# A nanobody against ribosomal protein uL29

Our target was the large ribosomal subunit protein uL29 from Katanobacteria: MAKQKERLAELREKTADELQIQVAETTKDFLKRSVDRHFSDSVKSHVLRDMRKDRARMLTIRSEKLKDNN

We started from this nanobody: QVQLQESGGGLVMTGGSLRLSCAVSGRSVEELTVAWFRQAPGKEREFVSGMLLYLTTTYSADSVKDRFTISRDKTKNTVYLQMNSLKPEDTAVYYCAASGEVLMFVSTRESQYDYWGQGTQVTVSS

The site was mostly helical, with charged residues surrounding nonpolar ones such as the target's F30, V47 and M51. The nanobody met it mainly through CDR2 and CDR3, and its residues are numbered sequentially here, without an antibody scheme. Every structure was a prediction, and every effect on binding was computed from those models rather than measured. Each variant was built on the best so far, the working design, and compared with it.

## CDR2 and the flanks of CDR3

We began with L55I in CDR2 and Q112D in CDR3, which together ranked lower than the start. The binder's leucine had packed against target F30 and M51, whereas isoleucine left M51 for R33 and F39. Aspartate gave up glutamine's contacts with target K3 and R7 and sat near the like-charged E10. Either change could have been responsible.

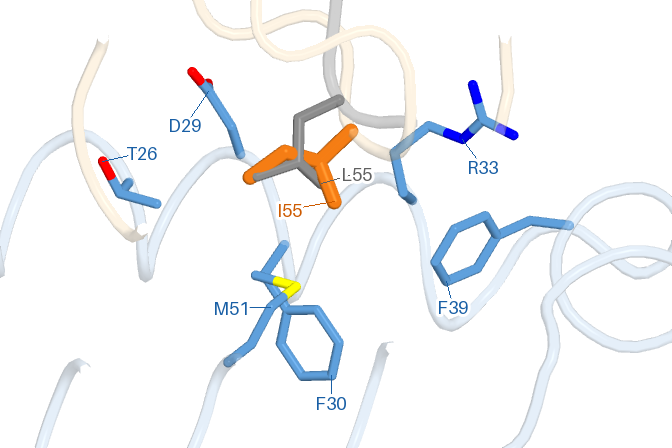
L55I near target F30, R33, F39 and M51, with the old side chain gray, the new one orange and target residues blue. The close-ups each come from a single predicted structure, whose polar contacts are dashed; the discussion ignores those that don't recur across predictions.

Y54T with D114Y left predicted affinity about level, so the start remained the working design. Threonine touched only target F39, where tyrosine had reached F30, R33, V43 and V47. At binder position 114, a salt bridge to target K3 became simple packing. The contacts did not explain why these losses cost so little.

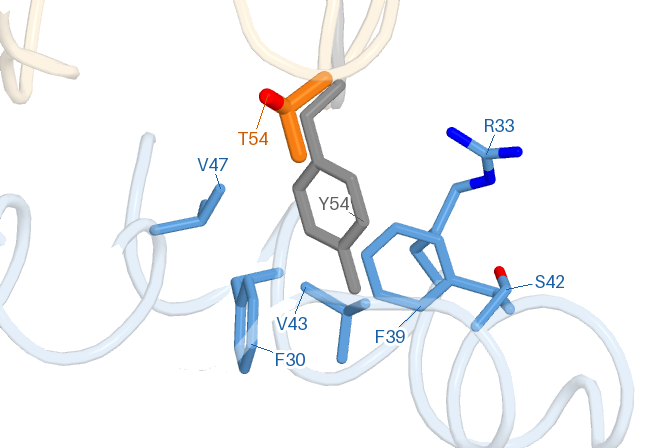
Y54T among target F30, R33, F39, V43 and V47.

Next came E101Y and Q112E in CDR3, predicted to destabilize the complex. Y101 traded a salt bridge with target R57 for packing and a hydrogen bond. E112 still reached target K3 and R7 but, like aspartate earlier, brought negative charge near E10, a possible shared cause.

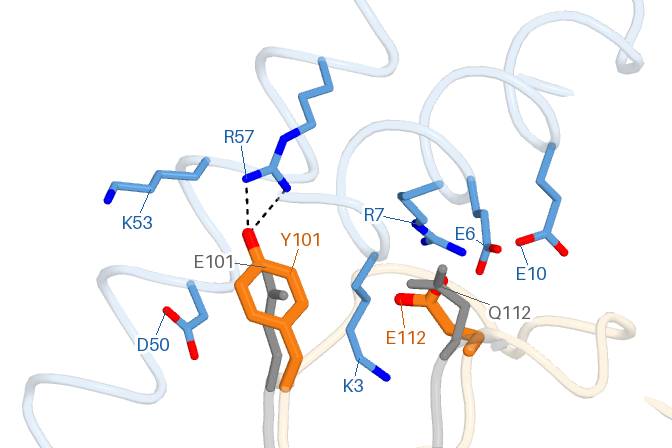
E101Y and Q112E with target K3, R7, E10, D50 and R57.

L53G in CDR2 with S111Y in CDR3 scored above the start and became the working design. Position 53 made no steady contact either way. Serine 111 had touched only target E6, but tyrosine lay against K3, E6, R7 and E10 and hydrogen-bonded to E10. The binder's T56 also gained hydrogen bonds to target D29. This pair alone could not tell us which substitution mattered.

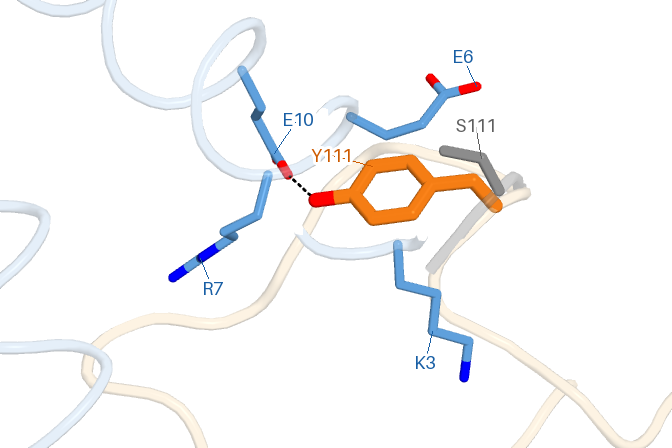
S111Y beside target K3, E6, R7 and E10.

The variant with S28T in CDR1 and G100P in CDR3 ranked higher, and both were carried forward. Neither new residue touched the target steadily, and glycine had only grazed target H46. Proline may have stiffened the loop, but the contacts offered no explanation.

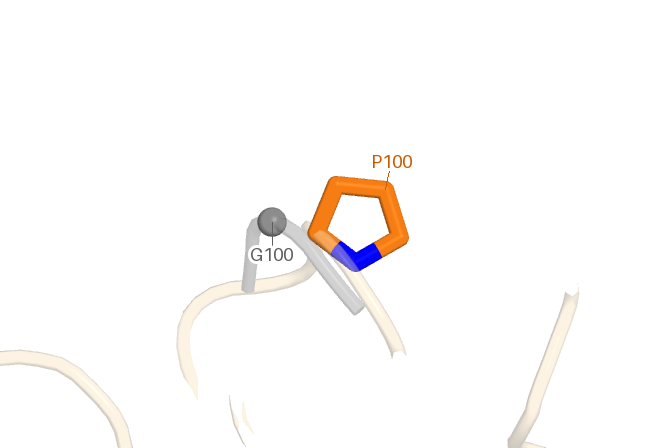
G100P, with no target residue close enough to be drawn.

## Around the target's first helix and D29

L103R with Y111S, both in CDR3, was predicted to be harmful. Leucine had only brushed target R7 and D54, and arginine now put a positive charge beside R7. Serine replaced the tyrosine's broad contact with a hydrogen bond to target E6. Repulsion and lost packing were both plausible costs.

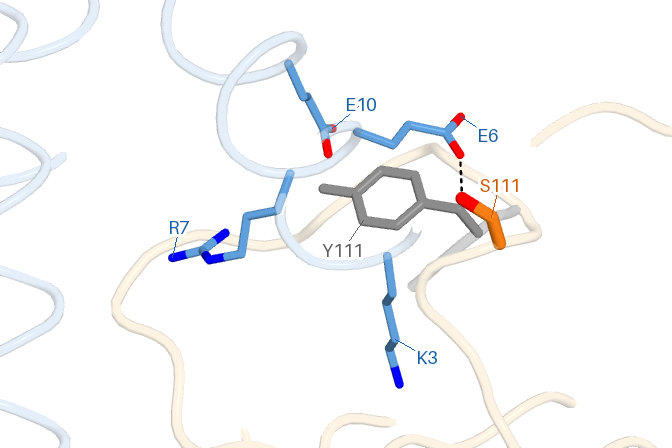
Y111S near target K3, E6, R7 and E10.

In CDR2, T56I with T58A scored below the working design. Isoleucine kept the backbone hydrogen bond to target D29 and packed against R33, but had no hydroxyl for the second bond to D29. Alanine lost a faint contact with target E25.

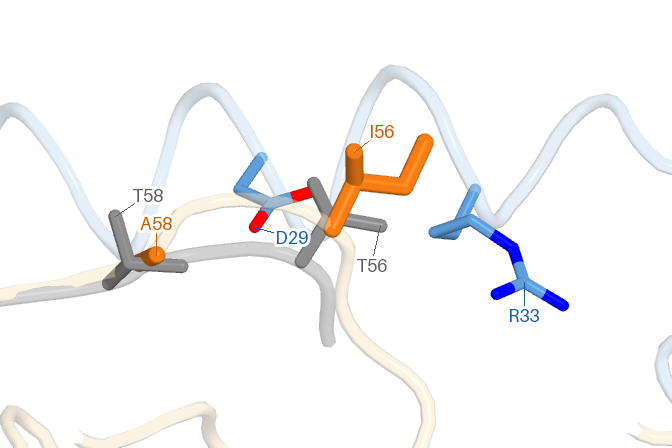
T56I and T58A with target D29 and R33.

With Y111S alone, predicted affinity was lower. Serine again bonded to target E6, and the binder's T108, R109 and Q112 picked up hydrogen bonds without making up the difference. This isolated the tyrosine's value. Its ring could rest on the aliphatic stems of charged side chains while its hydroxyl reached target E10, a likely reason it suited this helix.

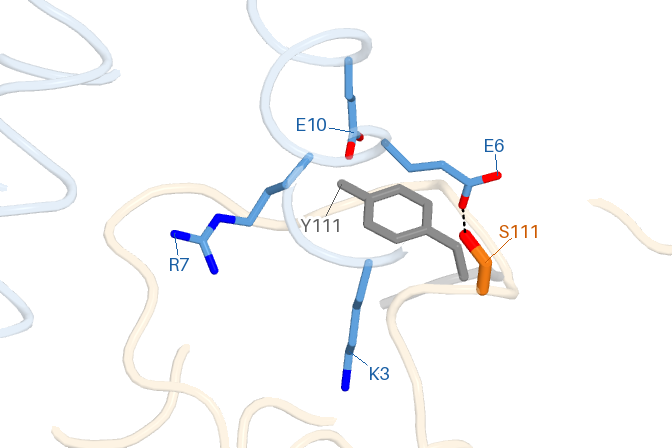
The single substitution Y111S beside target K3, E6, R7 and E10.

L52Y, in CDR2, ranked far lower. Leucine had scarcely reached target T26, and tyrosine made no steady contact. The binder's Y54 gained packing, while its E30 lost a salt bridge to target R33. These changes hardly explained so large a fall, though the bulkier ring may have disturbed the loop's shape.

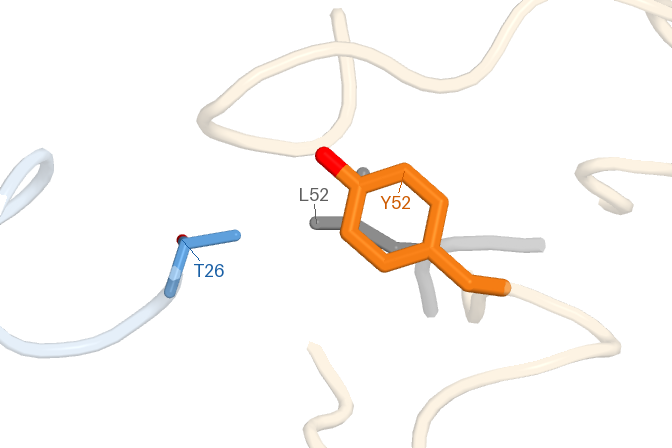
L52Y near target T26.

E101M with R109Q in CDR3 was predicted to destabilize the complex severely. In the working design, E101 now lay against target K3 and formed a salt bridge with R7, while R109 paired with target E13. The neutral replacements lost both bridges, and the whole pose shifted. The charge pairs may have held CDR3 in place, although we could not separate their roles.

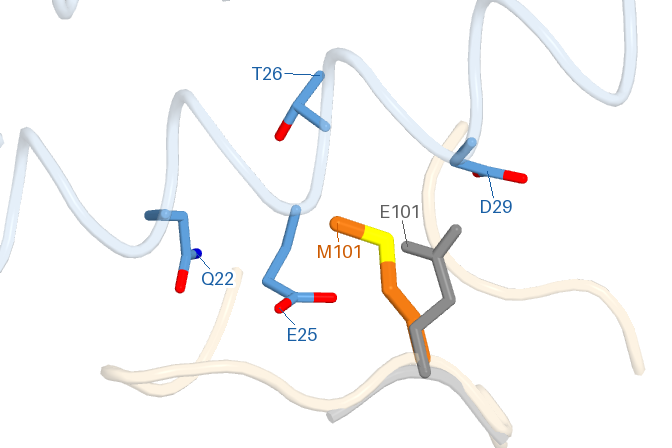
E101M near target Q22, E25, T26 and D29, with the old binder laid onto the new pose.

Y111K scored below the working design. A positive side chain might seem suited to target E6 and E10, yet lysine only packed against E6. The binder's R109 gained a salt bridge to that glutamate, but apparently this could not replace the ring's broad coverage.

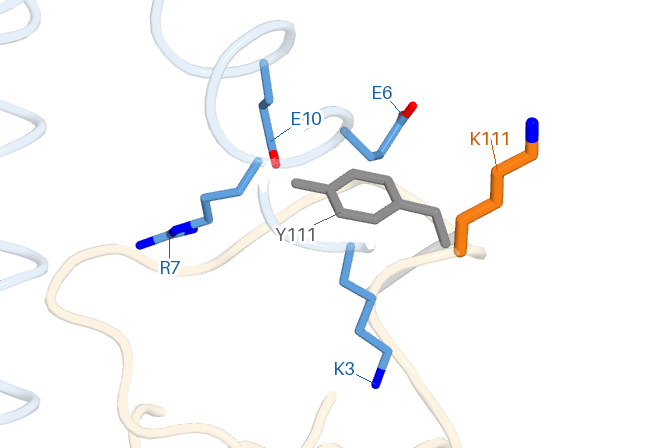
Y111K beside target K3, E6, R7 and E10.

Y111G with D114S also ranked lower. Glycine, lacking a side chain, just skimmed target K3 and E6, and serine reduced the salt bridge with K3 to a hydrogen bond. Losing the tyrosine might have been enough, so the cost of D114S stayed uncertain.

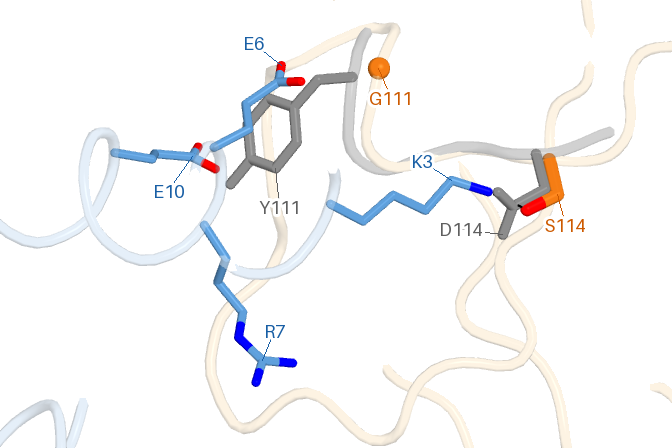
Y111G and D114S with target K3, E6, R7 and E10.

## The nonpolar patch and its borders

For V102W with Y111S, both in CDR3, predicted affinity was lower. Valine had packed against target V47, D50 and M51, and the larger tryptophan retained only V47 and M51. Serine made little contact with the first helix. Since Y111S was unfavorable by itself, we could not judge the tryptophan separately.

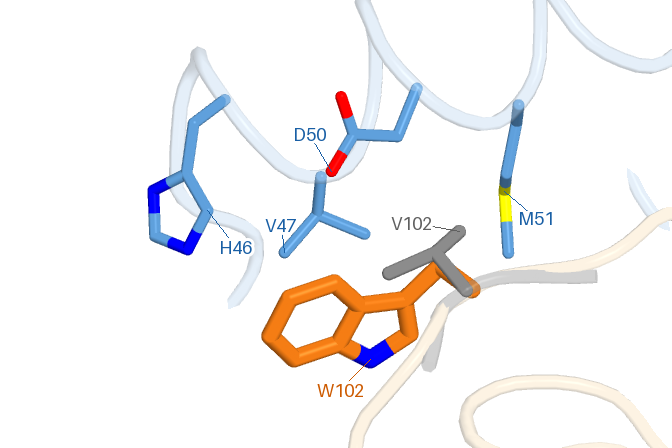
V102W beside target H46, V47, D50 and M51.

T56I on its own was predicted to be harmful. The backbone bond to target D29 survived, but the side-chain bond disappeared. Threonine and isoleucine are both branched near the backbone, so the missing polar group was the likely cause.

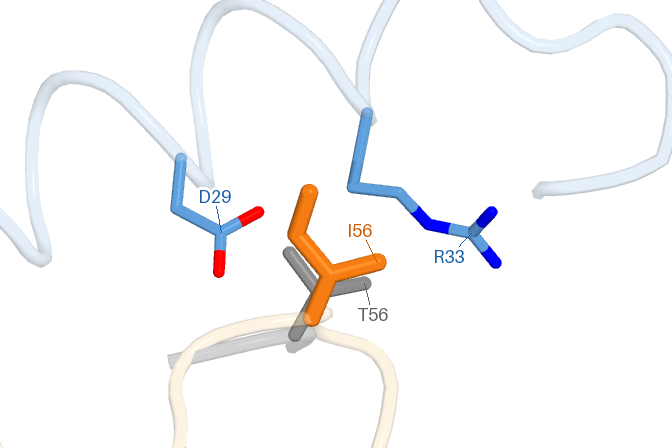
T56I near target D29 and R33.

L55G with Y59R, both in CDR2, scored far below the working design. Leucine had covered target D29, F30 and M51, whereas glycine merely grazed R33. Arginine replaced a tyrosine with no steady contact and approached the like-charged target K14. An uncovered nonpolar patch and new repulsion could each have contributed.

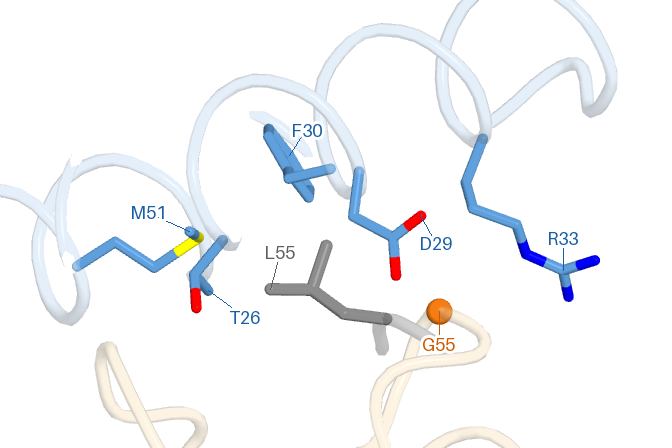
L55G with target T26, D29, F30, R33 and M51.

T56E with T57Y was predicted to be harmless but brought no gain, so the working design stayed. Both positions kept their backbone bonds to target D29 and lost their side-chain bonds to it. Glutamate added a salt bridge to target R33, and tyrosine preserved the packing on E25 and T26. That bridge, unavailable to isoleucine, may have compensated.

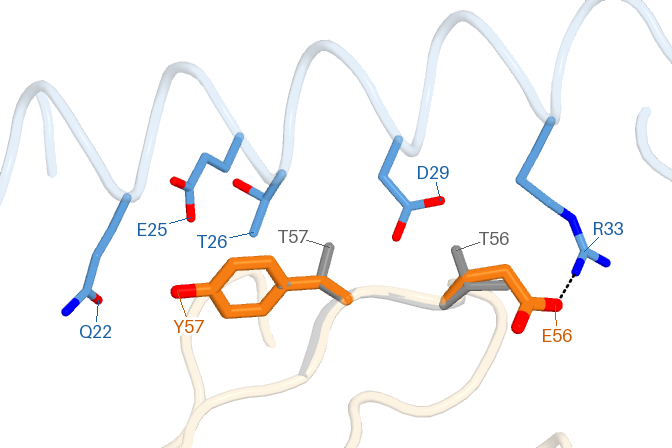
T56E and T57Y with target E25, T26, D29 and R33.

S99T, at the base of CDR3, ranked higher and became the working design. Serine had made no steady contact, and threonine only just reached target K3. So light a touch explained little, though the added methyl group may have helped support the loop.

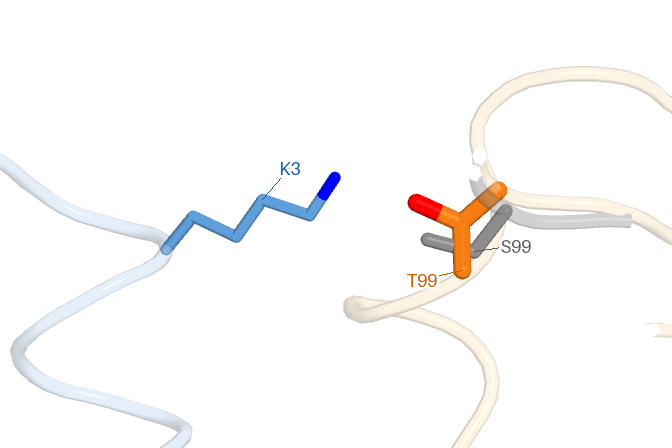
S99T near target K3.

## The interface as a whole

That variant was the best overall, carrying S28T, L53G, S99T, G100P and S111Y. It ranked far higher than the start, and its interface was predicted with confidence.

Its sequence was: QVQLQESGGGLVMTGGSLRLSCAVSGRTVEELTVAWFRQAPGKEREFVSGMLGYLTTTYSADSVKDRFTISRDKTKNTVYLQMNSLKPEDTAVYYCAATPEVLMFVSTREYQYDYWGQGTQVTVSS

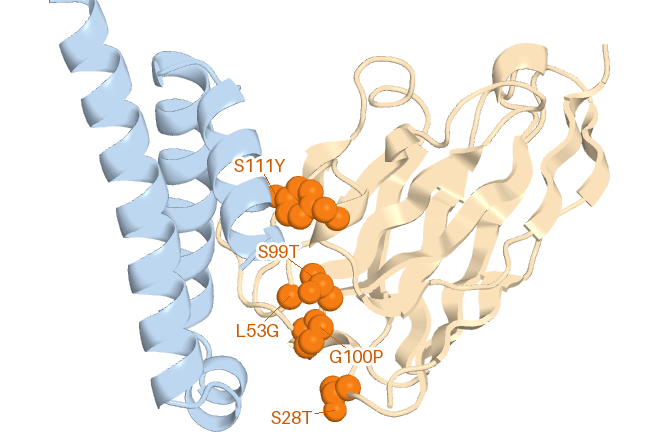
The final complex, with the target pale blue, the binder pale orange and the side chains that differ from the start as orange spheres.

So what did this target want? Along its first helix, the predictions favored tyrosine at binder position 111 over serine or lysine, spanning target K3, E6, R7 and E10. Around that ring they favored complementary charges, with binder E101 facing K3 and R7, and R109 facing E13. Binder D114 also paired with K3, though it appeared more replaceable.

The nonpolar surface was covered by binder Y54, L55, V102 and M104 around target M51, and by F105 against L11 and M58, although M104 and F105 were never varied. At target D29, the models favored backbone hydrogen bonds from binder positions 56 and 57, with a polar side chain at 56. They also favored threonine at 99, despite its minimal contact.

The predictions argued against tyrosine at binder position 52 and isoleucine at 56. More tentatively, since these changes came in pairs, they argued against replacing L55, neutralizing E101 and R109, or placing like charges beside target R7, E10 or K14.